# Mutating a minibinder against a mycobacterial monooxygenase

A helical phenylalanine, with a second phenylalanine on a nearby loop, is the most distinctive residue at this site on the antibiotic biosynthesis monooxygenase from Mycobacterium. Around it lie small hydrophobic residues, several glutamates and an arginine.

Target sequence: MTVTVTLELRFKPEEVAAGRELMGRTLEVTRAFEGNVRTYTLVDADDEAHWLIYEIWESVEADDAYRAFRAGEGKVTQLPPLLAAPPVKTRYVDSDI

Starting 64-residue minibinder: QIKLTRRQAIILIYRLLPKYSAEQLIRLVDSGIFELSPKIRRALIRIIRLEAAAREAEARRQSQ

Folding the sequences together gives this model.
Amino acid sequence: MTVTVTLELRFKPEEVAAGRELMGRTLEVTRAFEGNVRTYTLVDADDEAHWLIYEIWESVEADDAYRAFRAGEGKVTQLPPLLAAPPVKTRYVDSDI
Amino acid sequence: QIKLTRRQAIILIYRLLPKYSAEQLIRLVDSGIFELSPKIRRALIRIIRLEAAAREAEARRQSQ
Repeated sequence: MTVTVTLELRFKPEEVAAGRELMGRTLEVTRAFEGNVRTYTLVDADDEAHWLIYEIWESVEADDAYRAFRAGEGKVTQLPPLLAAPPVKTRYVDSDI
Repeated sequence: QIKLTRRQAIILIYRLLPKYSAEQLIRLVDSGIFELSPKIRRALIRIIRLEAAAREAEARRQSQ
């Protein structure tokens, strides 16, 4: 069963350009990772520093494997210094409605 | 040929990036030693090139 993951990012205003470059490289890996169905990069229309990464994964296992990669060897250590607040990650399953 | 899933191949490339040049890694992927679809092989090569360019740009800034 597919799962949807959102990752809310709040960049420091002066770091938006660096954040765009970093996320561009980071999300190329995300999209190539086994089980990624689709990944959208959404930017708040009223705040260029406020982003939502919207990911669809084929299964909980696929998402778990990707997260383990990012907790270990794929850790993006360059990202936290660019952020004004910690990232917020939430995982959703489909509703029956 | 060495049969790797896409996940295994990405993990392996990330483990090797600090230790080998981008050119060495591209030759390895492009050699056909891994059993990968053409689409994934191209994606891995693109990833390697992007990371190498980012490393070179950072090194240039630090040397100024």

All structures and binding effects here were computed, and none was measured. Each variant was built on the baseline, meaning the best design up to that point, and compared with it. The starting design could not be placed on the target with confidence.

## I10D

I10D, in binder helix 1, scored below the starting design and was dropped. It replaced a branched hydrocarbon with a short acidic side chain, but neither version had a reliable pose, so contacts could not explain the difference.

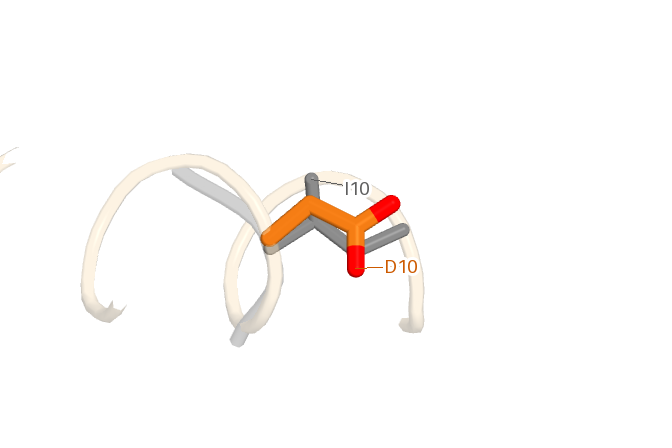
I10D with the old binder laid onto the new pose; close-ups show old side chains in gray, new ones in orange and target residues in blue, though none is near enough here. Throughout, dashed lines are the polar contacts of just the one model drawn; the text goes by what most predictions agree on, which may be fewer bonds.

## Y14F

Y14F, also in helix 1, ranked higher and became the baseline. A confident pose appeared, with the new ring against target V29, F69 and E73. Phenylalanine is tyrosine without the hydroxyl, so a plausible reading is that this largely hydrophobic spot suited the ring but offered the polar group no good partner.

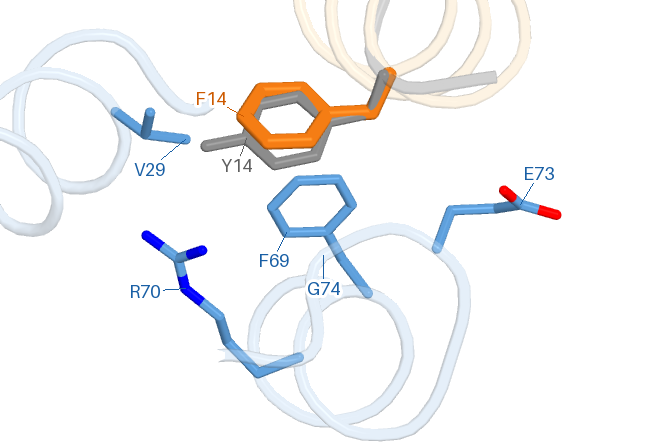
Y14F with target V29, F69, R70, E73 and G74.

## A59R

Near the end of helix 3, A59R scored above the baseline and was kept. Neither alanine nor arginine made lasting contact with the target, leaving the gain unexplained by the interface.

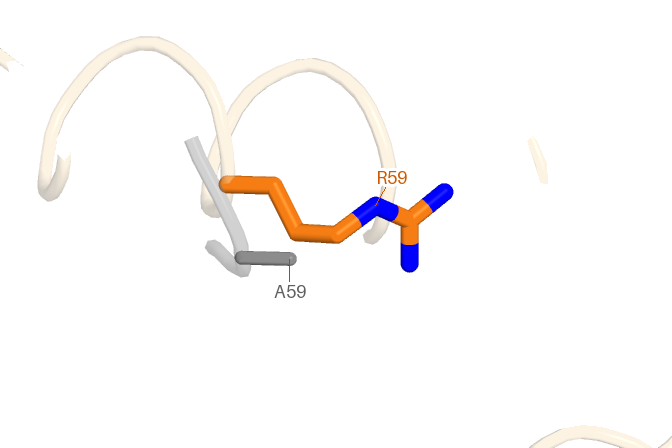
A59R, with no target residue close enough to draw.

## R6K

R6K in helix 1 ranked far lower and was set aside. The arginine had rested against target E34 and hydrogen-bonded to the backbone of target A32; with lysine, the pose became uncertain. Lysine keeps the charge but has less reach and fewer hydrogen-bond donors, which may have mattered in this baseline.

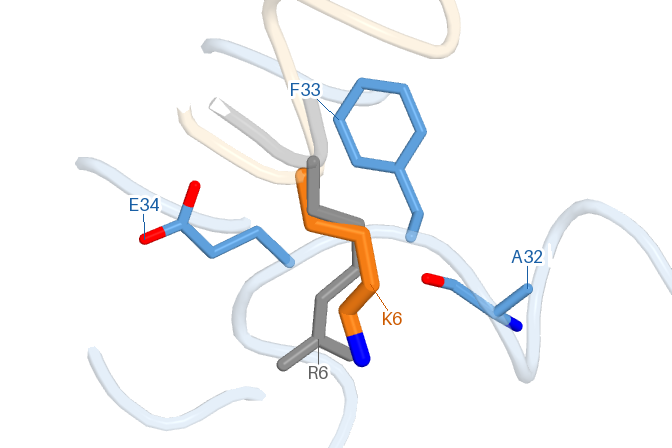
R6K with target A32, F33 and E34.

## R15Y

R15Y scored far below the baseline, which stayed in place. From helix 1, the arginine had lain along target E73 and formed a salt bridge with it. Tyrosine cannot supply that positive charge, a likely reason why the variant had no dependable pose.

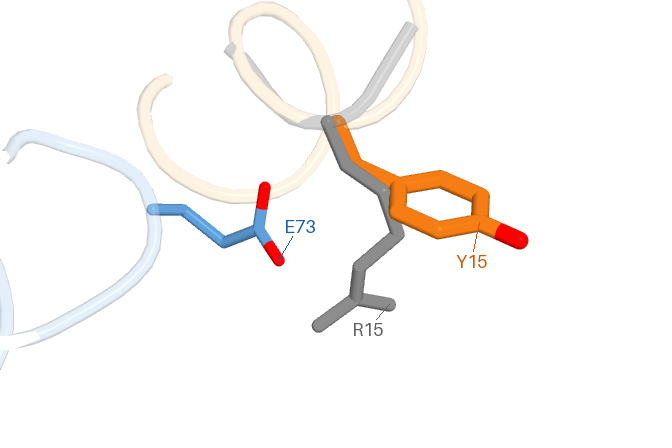
R15Y with target E73.

## I47V and A54D

Together, I47V and A54D in helix 3 ranked far lower and were discarded. Binder I47 had packed against target E28 and V29, and binder A54 against target R25, but the double mutant could not be placed reliably. Valine removes bulk, while aspartate adds charge and is a poor helix former. Either could have contributed.

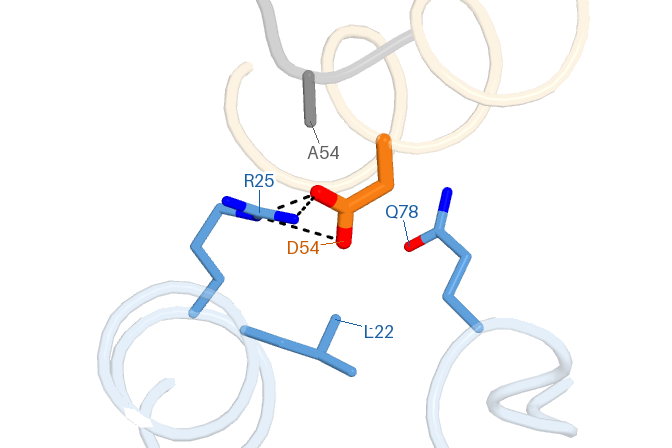
A54D with target L22, R25 and Q78.

## R6K and I40F

Combining R6K with I40F, in helix 3, scored above the baseline, and both were carried forward. Binder K6 still lay against target E34, without the arginine's backbone hydrogen bond. Binder F40 packed onto target A32, which the isoleucine had only grazed.

Elsewhere, binder I10 gained contact with target V29, binder F14 with target G74, and binder R46 with target E28, while the salt bridge from binder E51 to target R25 disappeared. Since R6K alone had fared badly on the same baseline, the larger ring probably compensated by covering the small alanine. I40F was not tested alone.

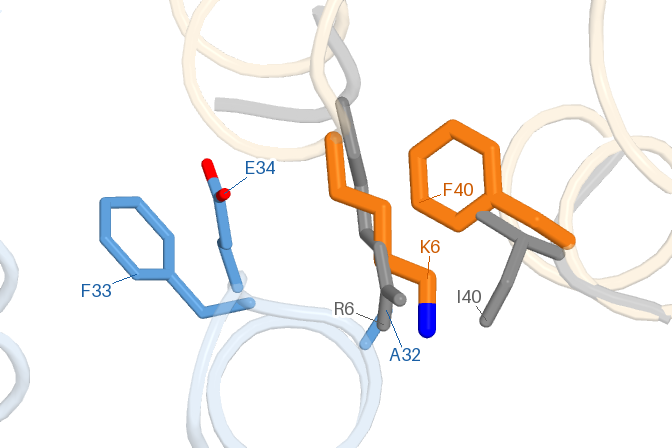
R6K and I40F with target A32, F33 and E34.

## Q8E

Q8E ranked about level with the baseline and was not adopted. This helix 1 position had no steady target contact as either amide or acid, consistent with its indifference to the added charge.

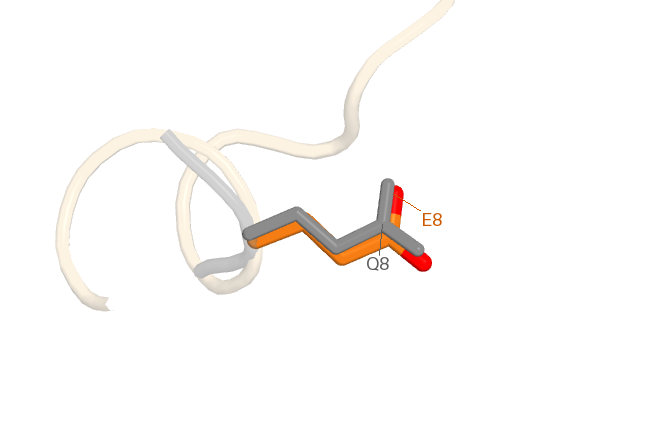
Q8E, with no target residue within drawing range.

## I10L

The baseline held when I10L scored below it. Isoleucine had nestled among target V29, A32, F33 and F69, and leucine kept all but A32. Binder F14 also lost target G74, although binder E51 regained its salt bridge to target R25. The two side chains are the same size but branch differently, suggesting that shape mattered here.

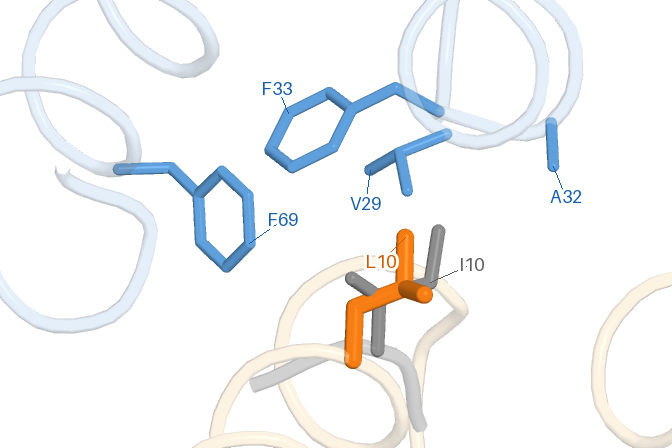
I10L with target V29, A32, F33 and F69.

## F14L

F14L ranked far lower and was rejected. Phenylalanine had spanned target V29, F69, E73 and G74, whereas leucine reached only F69. Binder R7 also came off target A65, and the E51 bridge to target R25 returned. With the tyrosine result, this suggested that the position needed a broad, flat ring without a polar tip.

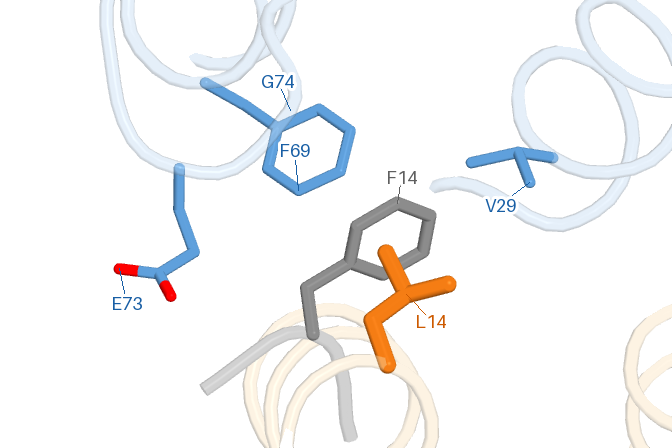
F14L with target V29, F69, E73 and G74.

## I10V

I10V scored below the baseline and was not kept. Valine still touched target F33 and F69 but lost V29 and A32. It branches like isoleucine and is one carbon smaller, so it probably left part of this hydrophobic patch unfilled.

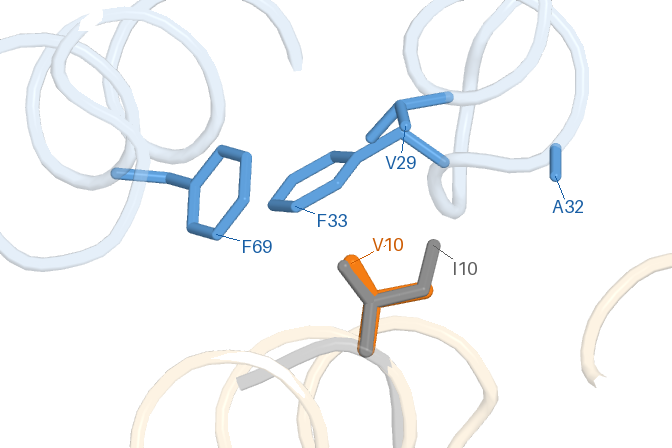
I10V with target V29, A32, F33 and F69.

## R7V and R46Y

The pair R7V and R46Y ranked far lower, leaving the baseline unchanged. In helix 1, binder R7 had packed against target F33 and A65. In helix 3, binder R46 had lain against target E28 and formed a salt bridge with it. No trustworthy pose remained. Valine lacks arginine's reach and tyrosine lacks its charge, but the two effects could not be separated.

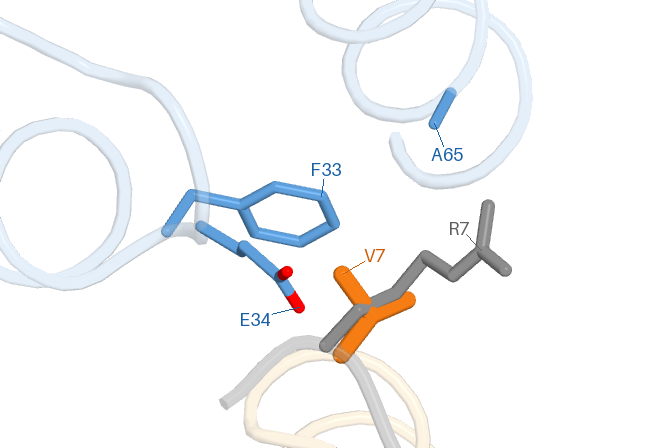
R7V with target F33, E34 and A65.

## L50Y and A54P

L50Y with A54P, both in helix 3, scored below the baseline and went no further. Tyrosine kept the leucine's contacts with target R25 and E28, while proline lost the alanine's contact with R25 and only brushed target Q78. Binder R46 stopped packing against target E28, and binder T5 gained a hydrogen bond to target E34. Proline may have distorted the helix, though the bulkier tyrosine could also have been responsible.

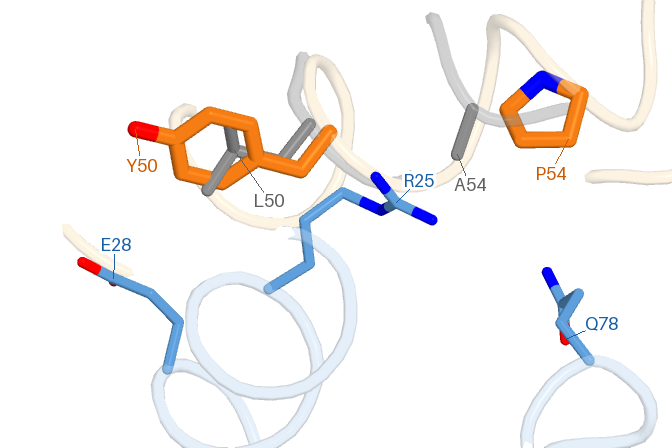
L50Y and A54P with target R25, E28 and Q78.

## A52S and S63A

A52S and S63A together ranked higher and gave the next baseline. Both helix 3 positions lacked steady target contact before and after, so the interface offered no explanation, and neither mutation could be credited individually.

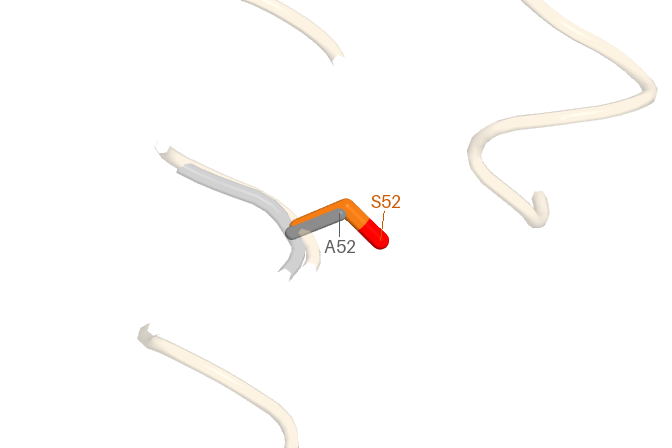
A52S, with no target residue near enough to show.

## E35V

E35V, in a binder loop, scored about the same as the baseline and was left out. Neither the acid nor the hydrophobic replacement engaged the target consistently.

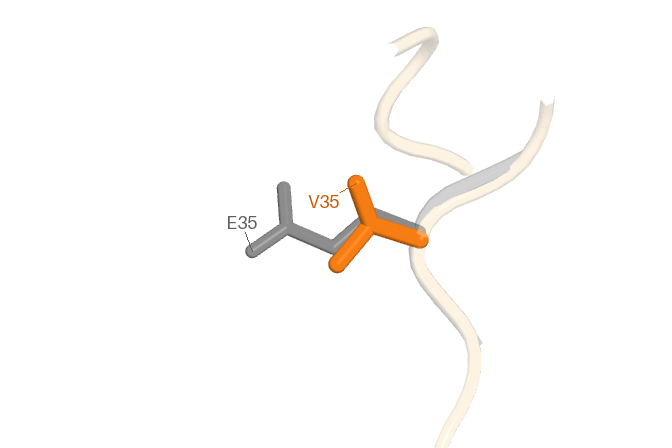
E35V, with no target residue in drawing range.

## R55I

R55I in helix 3 ranked higher and was carried forward. Neither side chain held a contact with the target, and the only change noted elsewhere was binder I10 losing target V29. The contacts did not account for the gain.

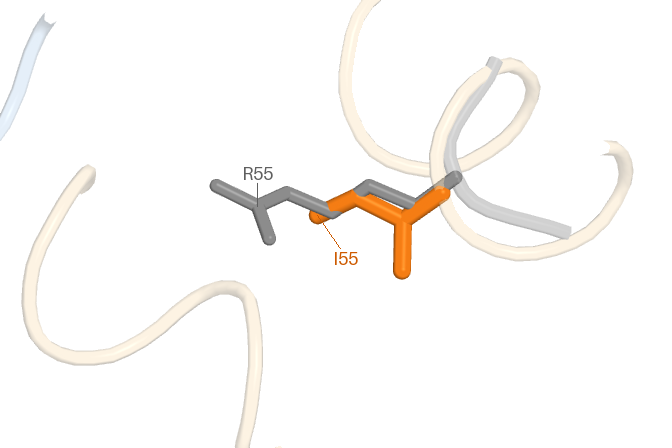
R55I, with no target residue close enough to appear.

## I10V and E51K

I10V combined with E51K scored far below the baseline and was dropped. Binder I10 had packed against target A32, F33 and F69, while binder E51, in helix 3, had lightly touched target R25 and V29. The variant had no convincing pose. Valine alone had already hurt an earlier baseline, and a lysine near target R25 may have added repulsion, but E51K was never isolated.

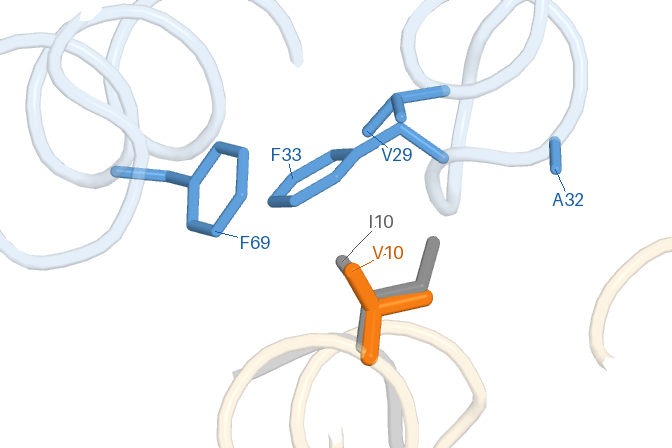
I10V, with the variant laid onto the earlier design's pose, beside target V29, A32, F33 and F69.

## A43Y

A43Y in helix 3 ranked far lower and was not retained. Despite its size, tyrosine made only the same glancing contact with target A32 as alanine, and binder I11 lost its packing against target E73. The ring may have had too little room and disturbed how the helices sat.

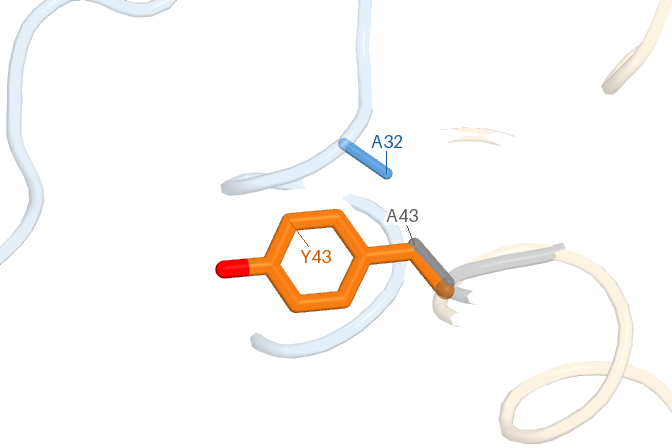
A43Y with target A32.

## I47V

On its own, I47V scored below the baseline, so isoleucine stayed. Both residues packed against target E28 and V29. The contact partners therefore did not explain the drop, although the smaller valine may have fitted less snugly.

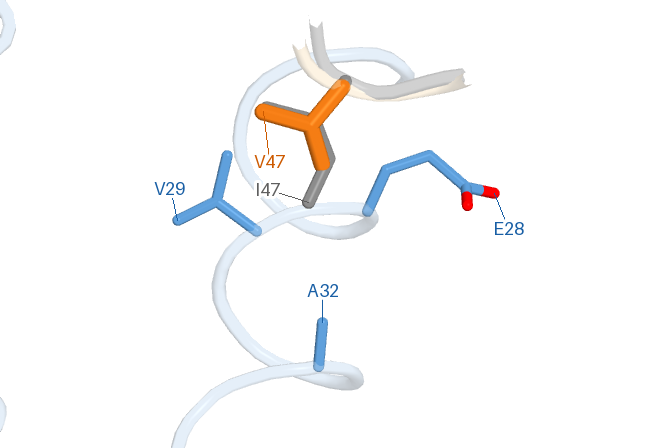
I47V with target E28, V29 and A32.

## The final design

The best design overall was the R55I variant, carrying R6K, Y14F, I40F, A52S, R55I, A59R and S63A. It ranked far higher than the start and had a confident predicted interface.

Final sequence: QIKLTKRQAIILIFRLLPKYSAEQLIRLVDSGIFELSPKFRRALIRIIRLESAAIEAERRRQAQ

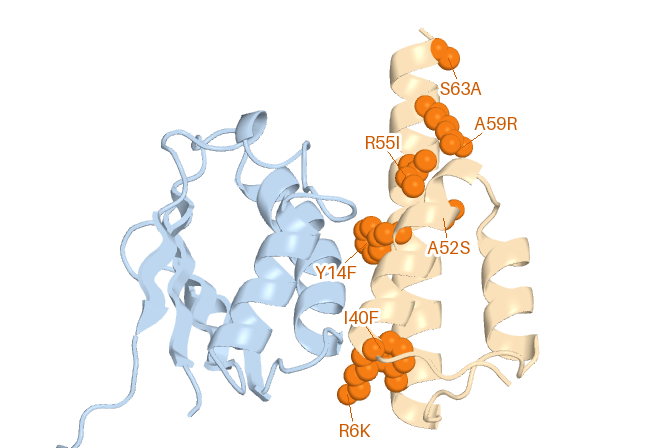
The final complex, with the target pale blue, the binder pale orange and side chains that differ from the start as orange spheres.

## What this target wants from a binder

The predictions favor a hydrophobic center supplied by helix 1. Binder position 14 did best as phenylalanine, spanning target V29, F69, E73 and G74, and position 10 as isoleucine, against target A32, F33 and F69. Binder I11 added packing on target F69 and E73, though it was never varied.

From helix 3, the predictions favor phenylalanine at 40 over target A32, alanine over tyrosine at 43, and isoleucine at 47 against target E28 and V29. Binder L50 and A54 covered target R25, but were changed only in double mutants.

Around that center, the modelled interface paired basic binder residues with target glutamates: R15 bridged to E73, R46 bridged to E28, and K6 lay against E34. Binder R7 rested on target F33 and A65. The evidence was clearest for R15, since R7 and R46 were only mutated together and K6 was accepted only alongside F40. A salt bridge to target R25 appeared dispensable.

The predictions argue against shrinking or reshaping the side chains at 10, 14 and 47, adding a hydroxyl at 14, replacing the charge at 15 with a ring, or crowding position 43. Proline or aspartate at 54 also deserves caution. The gains from mutations at 52, 55, 59 and 63 came without steady target contacts, so they say little about the chemistry this surface prefers.